Interviewer: The target is the exodeoxyribonuclease 7 small subunit from Oscillospiraceae: MKKNLSYEAAMARLEEIVARLGEGTATLDETLKLFQEGTELAAFCDKKLTDAKLKIEQLSEPKQPAKEREND

The starting nanobody, numbered sequentially, is: QVQLQESGGGLVQAGGSLRLSCAASGTISSSNIMGWYRQAPGKQREWVAGITSTDFPLYADFVKGRFTISRDNAKNTVFLQMNSLKPEDTAVYYCNRFDLRRDEPYDPWGKGTQVTVSS

Modelled complex:
């Protein structure tokens, strides 16, 4: 169960914002508001990915798995 | 100082509906997503739904179209319309602003509003 806003929900909204901005038809005020929201969501998603990448790199380091692999 | 007050909970039969309200006096910025959380006895508090600064609704997967979040024109009150309620929806419901920059809820937790769904 997710404790807070998920990466997937934030990313889906960000993708919609990018598409909306890419249409080129938003008013100036709408464009500014969407860009501000999109910038915040992008930073949130980037932090989530960075944390996940660091976690994966830690799990892949040989020190931990090598010491425990000889139960075979 | 920002105060959030939850209301609208109650006892309802399965399949029924409730509408929760969260009155807020704070400023909402693009870095905050106003929303709802819930906590059942013995479980961790979990996010349910949120509404962005541009009024876009976001939902947790378990909602599956049963709940609808909205906000009034003055942006002072956020609502959660809960339909097709199930006993597993029984929980205390809280509102809070999610801080995208900190990846955490922004406000102190209030007392919440109890939702009880009977079989």
């Amino acid at each position: 169960m997710k404790k807070n806003l998920s990466y997937e929900a934030a990313m889906a909204r960000l993708e919609e914002i990018v598409a909306r901005l890419g249409e080129g038809t938003a008013t100036l005020d709408e464009t500014l508001k969407l860009f501000q929201e999109g910038t915040e969501l992008a930073a949130f998603c980037d932090k989530k990915l960075t944390d996940a990448k660091l976690k994966i790199e830690q799990l892949s380091e040989p020190k931990q798995p090598a010491k425990e692999r000889e139960n075979d | 100082q920002v105060q959030l007050q939850e209301s609208g909970g109650g006892l309802v039969q399965a399949g029924g509906s409730l509408r929760l309200s969260c009155a807020a006096s704070g400023t909402i910025s693009s870095s905050n997503i106003m929303g709802w959380y819930r906590q059942a006895p013995g479980k961790q508090r979990e996010w349910v739904a949120g509404i962005t600064s541009t009024d876009f609704p976001l939902y947790a997967d378990f909602v599956k179209g049963r709940f609808t979040i909205s906000r009034d024109n003055a942006k002072n009150t956020v609502f959660l319309q809960m339909n097709s309620l199930k006993p597993e929806d029984t929980a205390v419901y809280y509102c809070n602003r999610f801080d995208l920059r900190r990846d955490e809820p922004y406000d102190p937790w209030g007392k919440g509003t109890q939702v009880t769904v009977s079989s």

Designer: All structures and binding effects here are computed estimates, and none has been tested experimentally.

Interviewer: The first variant changes the nanobody's leucine 100 to methionine. In CDR3, this leucine lies against target Glu40, Leu41 and Phe44. What happens?

Designer: Predicted binding is about the same. The nanobody shifts, putting Met100 against target Tyr7 and Ala52, and new contacts elsewhere may offset those lost. The starting design remains our reference for comparison.

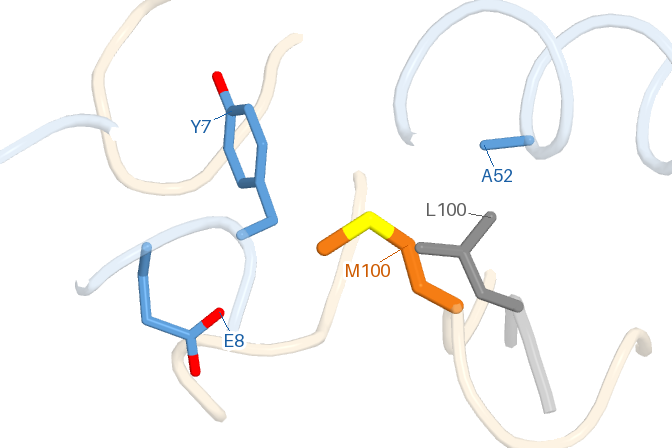
Leucine 100 to methionine near target Tyr7, Glu8 and Ala52, with the old binder overlaid on the new pose, the old side chain gray, the new orange and target residues blue. In every panel, a dashed line is a polar contact in that particular model; the text goes by what most predictions agree on, which may be fewer bonds.

Interviewer: What about leucine 58 to phenylalanine with phenylalanine 98 to methionine? Leu58, in CDR2, grazes target Leu5, Ala9 and Arg13. Phe98, in CDR3, rests on target Asn4, Leu5 and Phe44.

Designer: The pair outperforms in silico and becomes the reference. The pose moves, Phe58 settles against target Leu5, Ala9, Arg13 and Leu41, and Met98 only brushes target Asn4. The nanobody's framework residues Tyr37, Arg45 and Trp109 also reach target Met1. The ring at 58 may fill a largely nonpolar patch, but this variant cannot separate the substitutions.

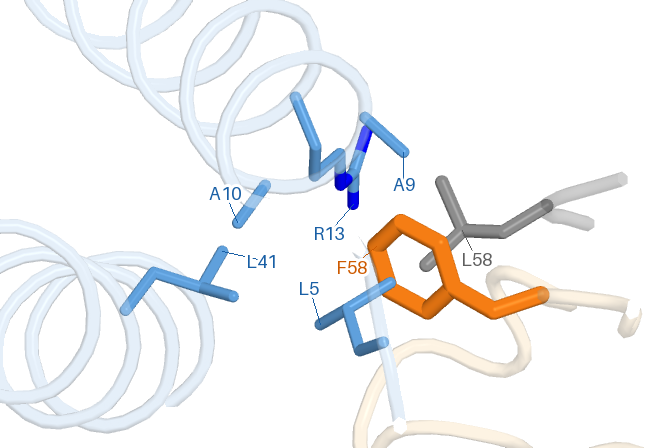
Leucine 58 to phenylalanine beside target Leu5, Ala9, Ala10, Arg13 and Leu41.

Interviewer: Next come threonine 52 to isoleucine and serine 53 to proline, both in CDR2. Thr52 hydrogen-bonds to target Glu37, while Ser53 skims target Lys33 and Glu37.

Designer: This ranks far worse, with no reliable binding arrangement. Isoleucine lacks the hydroxyl for that bond and proline restricts the backbone, so either could be responsible.

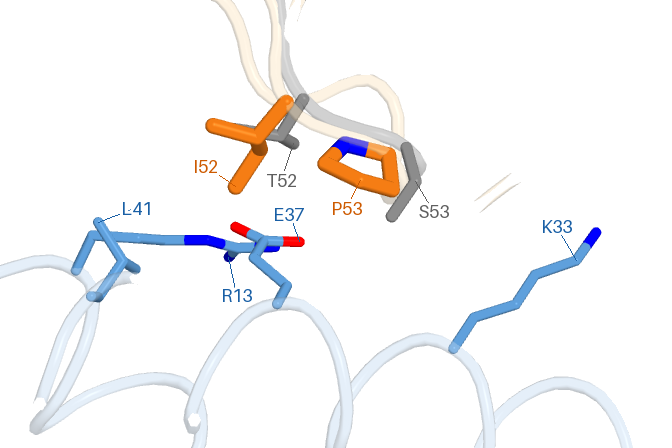
Threonine 52 to isoleucine and serine 53 to proline, overlaid on the earlier pose near target Arg13, Lys33, Glu37 and Leu41.

Interviewer: And phenylalanine 58 to leucine alone, replacing the ring against target Leu5, Ala9, Arg13 and Leu41?

Designer: Predicted binding is weaker. Leu58 keeps only target Leu5, and the framework loses target Met1. With Met98 still present, this suggests the broad ring itself contributes.

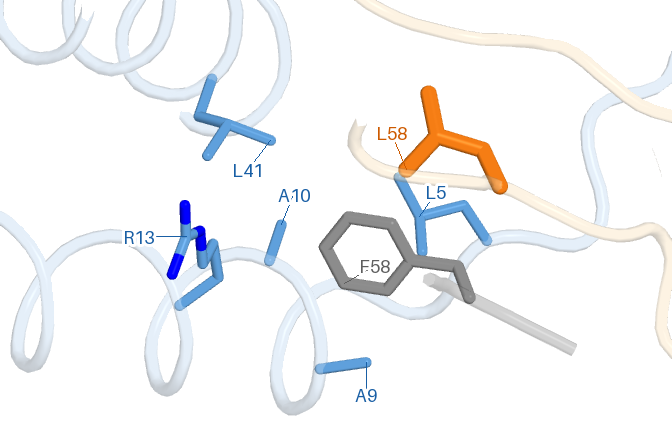
Phenylalanine 58 to leucine beside target Leu5, Ala9, Ala10, Arg13 and Leu41.

Interviewer: Also in CDR2, Phe56 leans on target Arg13. How does phenylalanine 56 to aspartate fare?

Designer: The predicted effect is strongly negative, and the placement becomes uncertain. Aspartate could in principle pair with arginine, but a flat ring against that side chain seems more valuable here.

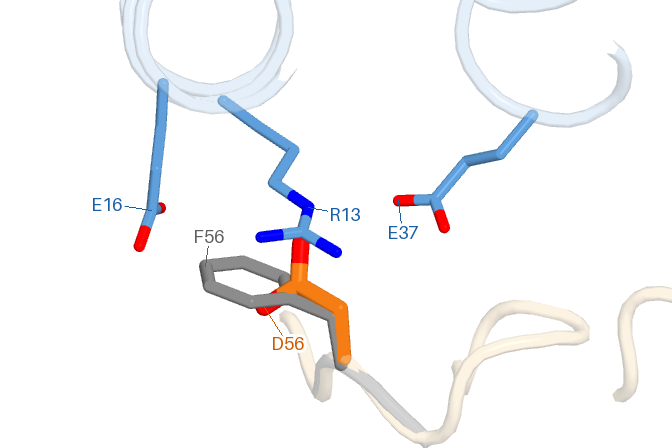
Phenylalanine 56 to aspartate, overlaid on the earlier pose near target Arg13, Glu16 and Glu37.

Interviewer: Suppose we combine phenylalanine 56 to tyrosine with phenylalanine 58 to leucine. Both original rings touch target Arg13, and Phe58 also covers the patch around target Leu5.

Designer: That underperforms badly in silico, without a dependable pose. The drop exceeds that of Leu58 alone, so tyrosine may add a cost in this combination.

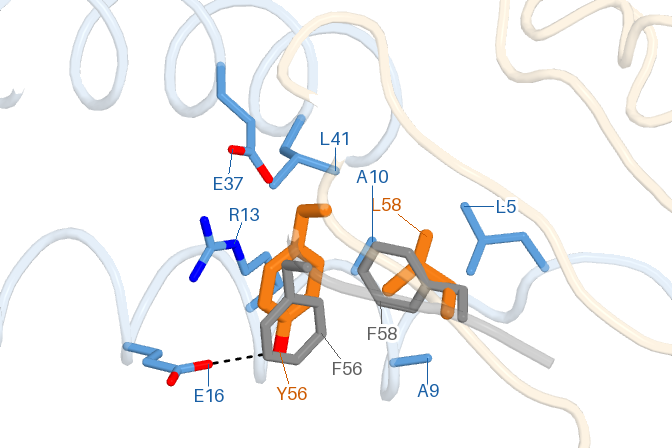
Phenylalanine 56 to tyrosine and phenylalanine 58 to leucine near target Leu5, Ala9, Ala10, Arg13, Glu16, Glu37 and Leu41.

Interviewer: What does serine 53 to proline do by itself, given the serine's faint contact with target Lys33 and Glu37?

Designer: It ranks far worse and yields no trustworthy complex. Proline may distort the loop that positions the nanobody's Thr52 and Thr54 against target Glu37. It could account for the earlier paired result, leaving the effect of Ile52 unknown.

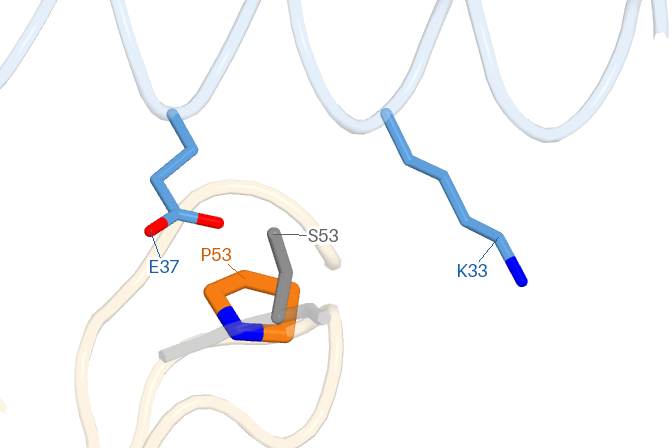
Serine 53 to proline, overlaid on the earlier pose near target Lys33 and Glu37.

Interviewer: Now take phenylalanine 58 to valine with arginine 101 to tryptophan. Phe58 covers the patch between target Leu5 and Leu41. Arg101, in CDR3, lightly touches target Glu40, Ala43 and Lys47.

Designer: Predicted binding is much weaker, and the pose is unresolved. Valine probably covers too little of the patch, while tryptophan adds bulk and removes a charge. Their shares cannot be separated.

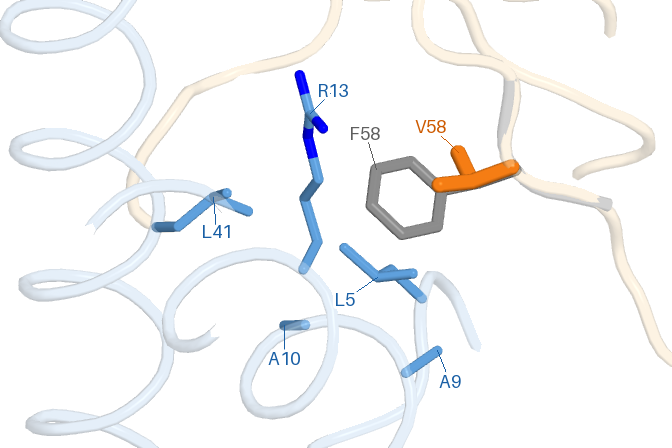
Phenylalanine 58 to valine, overlaid on the earlier pose near target Leu5, Ala9, Ala10, Arg13 and Leu41.

Interviewer: Asp103 in CDR3 just reaches target Met1. What about aspartate 103 to asparagine?

Designer: The ranking is essentially unchanged, so the reference stays. Asn103 meets target Asn4 and Phe44, and the nanobody's Trp47 gains a backbone hydrogen bond with target Lys3. The framework loses target Met1, however, which may cancel those gains.

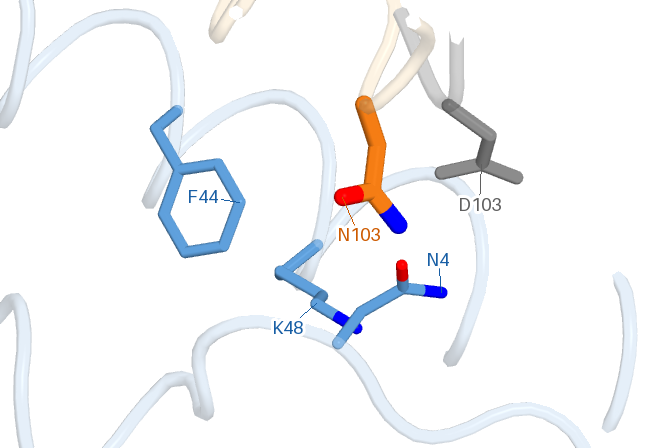
Aspartate 103 to asparagine beside target Asn4, Phe44 and Lys48.

Interviewer: And phenylalanine 56 to tyrosine alone, at the ring facing target Arg13?

Designer: The predicted effect is neutral, and we keep phenylalanine. Tyr56 rests on the same arginine, so the ring seems to be what matters. These contacts don't explain the larger drop when it accompanies Leu58.

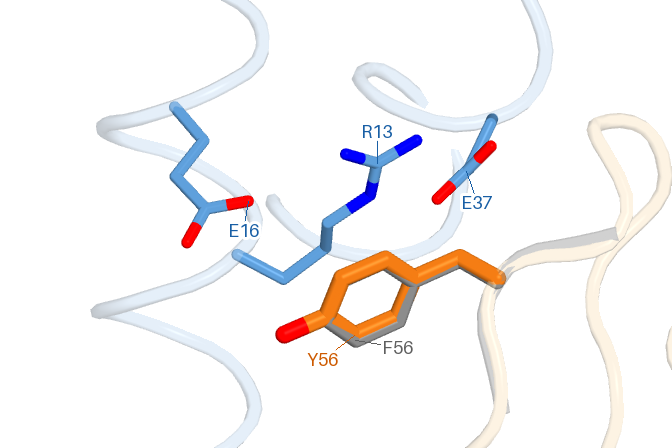
Phenylalanine 56 to tyrosine beside target Arg13, Glu16 and Glu37.

Interviewer: Arginine 101 to aspartate reverses a charge at the fringe of target Glu40, Ala43 and Lys47. How does it rank?

Designer: Far worse, with no convincing pose. The aspartate may be repelled by target Glu40, so even a light contact can constrain the chemistry.

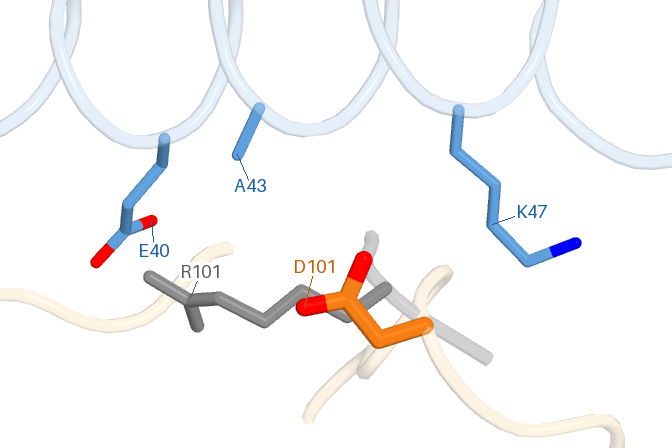
Arginine 101 to aspartate, overlaid on the earlier pose near target Glu40, Ala43 and Lys47.

Interviewer: Farther along CDR3, Pro105 sits against target Met1. What follows from proline 105 to glycine?

Designer: It underperforms in silico. Gly105 makes no consistent target contact, and the nanobody's Leu100 loses target Leu41, although its Asp103 gains target Asn4 and a salt bridge to target Lys48. Proline probably supplies both a packing surface and loop stiffness.

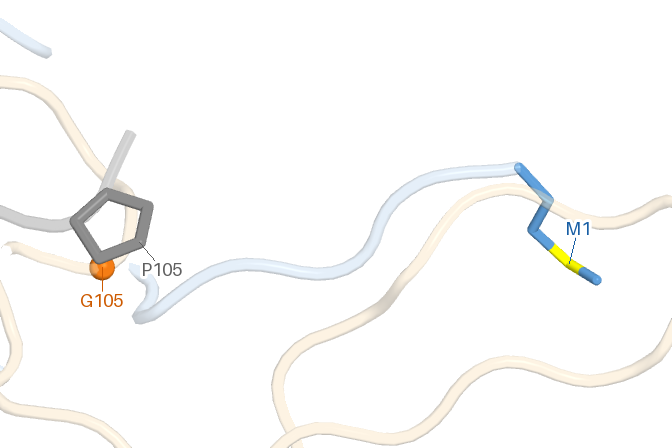
Proline 105 to glycine near target Met1.

Interviewer: Consider threonine 52 to alanine with phenylalanine 58 to methionine. The threonine bonds to target Glu37, and the ring lies on target Leu5, Ala9, Arg13 and Leu41.

Designer: The predicted effect is heavily negative, leaving no credible placement. The hydroxyl and the rigid ring disappear together, and either loss might matter.

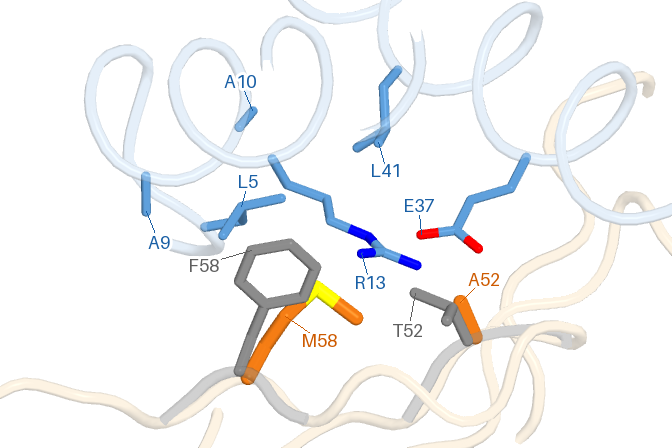
Threonine 52 to alanine and phenylalanine 58 to methionine, overlaid on the earlier pose near target Leu5, Ala9, Ala10, Arg13, Glu37 and Leu41.

Interviewer: How about methionine 98 to histidine with arginine 101 to threonine? Met98 brushes target Asn4, and Arg101 grazes target Glu40, Ala43 and Lys47.

Designer: Together they rank far worse, and no clear pose emerges. Losing the positive charge near target Glu40 would fit the other variants at 101, but histidine could also contribute.

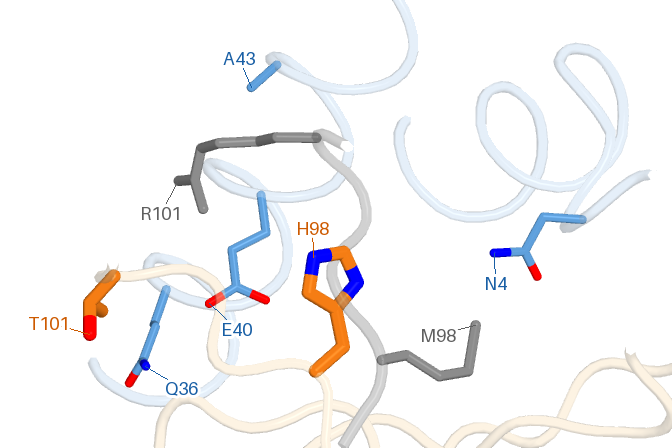
Methionine 98 to histidine and arginine 101 to threonine, overlaid on the earlier pose near target Asn4, Gln36, Glu40 and Ala43.

Interviewer: Then there is aspartate 103 to methionine, where the aspartate has only slight contact with target Met1.

Designer: Predicted binding is far weaker, with the arrangement in doubt. Since asparagine is tolerated, the position may need a short polar side chain.

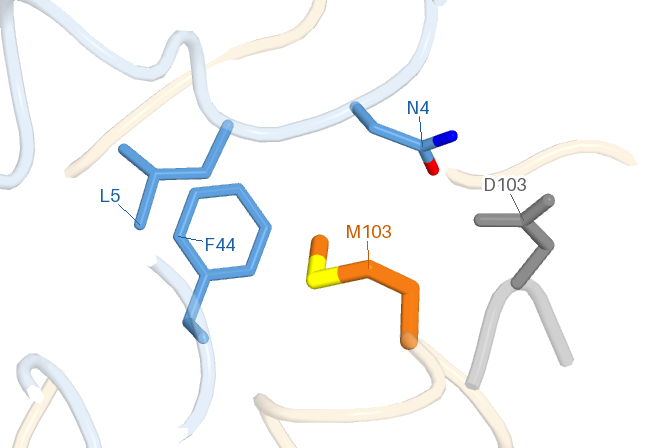
Aspartate 103 to methionine near target Asn4, Leu5 and Phe44.

Interviewer: What of phenylalanine 56 to valine, opposite target Arg13?

Designer: It underperforms severely in silico and gives no reliable pose. Hydrophobicity alone appears insufficient: of the residues tried, only the aromatic ones preserve the ranking.

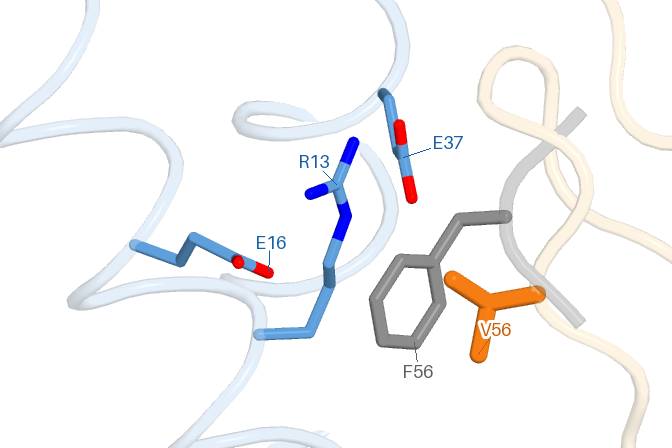
Phenylalanine 56 to valine near target Arg13, Glu16 and Glu37.

Interviewer: In CDR1, Ile33 makes glancing contact with target Glu40. What does isoleucine 33 to asparagine do?

Designer: The predicted effect is positive, making this the reference. Asn33 hydrogen-bonds to target Glu40, and the nanobody's Arg101 settles against target Ala43. An amide donor probably suits that carboxylate better than a hydrocarbon does.

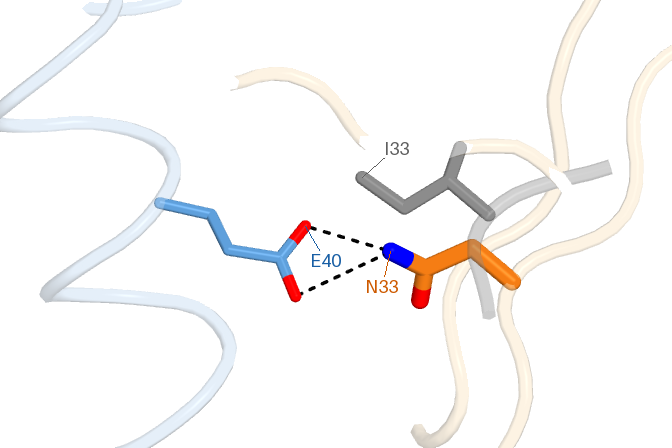
Isoleucine 33 to asparagine beside target Glu40.

Interviewer: With Asn33 in place, Asp103 rests on target Met1. How does aspartate 103 to asparagine fare here?

Designer: It ranks better and is carried forward. Asn103 lies against target Lys3, Leu5 and Phe44 and hydrogen-bonds to the Leu5 backbone. The framework's Arg45 gains a backbone bond with target Lys2, while its Glu46 touches that lysine and bonds to target Asn4. The nanobody's Thr54 and Arg102 lose contacts with target Leu34 and Lys3, respectively. Unlike aspartate, the amide can donate a hydrogen bond, which may help secure the target's N-terminal loop. Its earlier neutral result suggests the benefit depends on context.

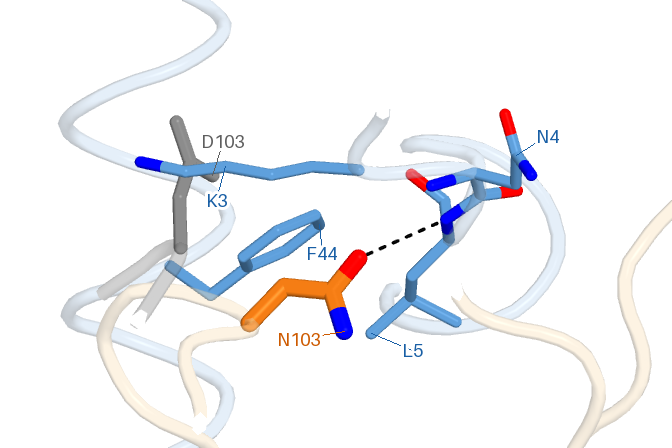
Aspartate 103 to asparagine near target Lys3, Asn4, Leu5 and Phe44, with the old binder overlaid on the new pose.

Interviewer: Thr54 in CDR2 hydrogen-bonds to target Arg13 and Glu37 and touches target Lys33. What about threonine 54 to asparagine?

Designer: Predicted binding hardly changes, so threonine stays. Asn54 keeps the target contacts at Glu37 and Lys33 but trades the Arg13 bond for one to the Lys33 backbone. The nanobody's Arg102 also regains a backbone bond with target Lys3. The exchange appears roughly even.

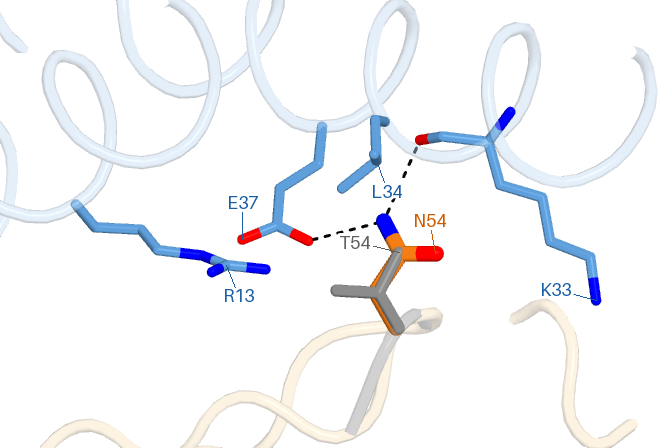
Threonine 54 to asparagine beside target Arg13, Lys33, Leu34 and Glu37.

Interviewer: Which design comes out best overall?

Designer: The one carrying Asn33, Phe58, Met98 and Asn103. It ranks far better than the start and has a confidently predicted interface: QVQLQESGGGLVQAGGSLRLSCAASGTISSSNNMGWYRQAPGKQREWVAGITSTDFPFYADFVKGRFTISRDNAKNTVFLQMNSLKPEDTAVYYCNRMDLRRNEPYDPWGKGTQVTVSS

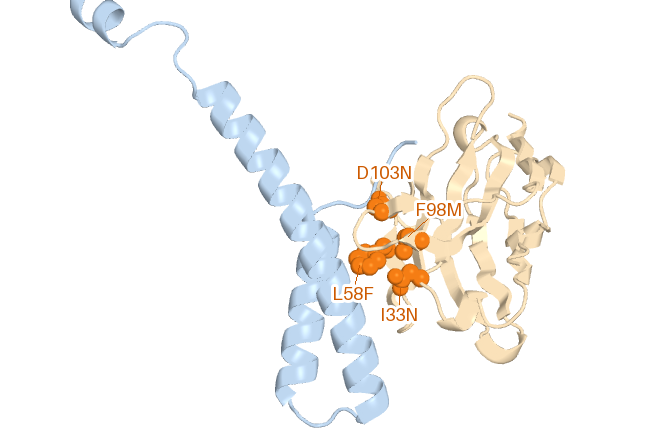
The final complex, with the target pale blue, the binder pale orange and side chains that differ from the start as orange spheres.

Interviewer: What does this target want from a binder?

Designer: The predictions favor aromatic rings in CDR2: phenylalanine at 58 over target Leu5, Ala9, Ala10, Arg13 and Leu41, and phenylalanine or tyrosine at 56 against target Arg13. They favor hydrogen-bond donors facing the target's acids, with the binder's Thr52 and Thr54 at Glu37 and its Asn33 at Glu40. In CDR3, Leu100 and Arg101 cover the helix around target Glu40, while Asn103 and Pro105 join the framework in holding the target's N-terminal loop.

They disfavor smaller, nonaromatic residues at binder positions 56 and 58, proline at 53, aspartate at 101, methionine at 103 and glycine at 105. Combinations need their own evaluation, because a substitution's predicted effect can change with the rest of the binder.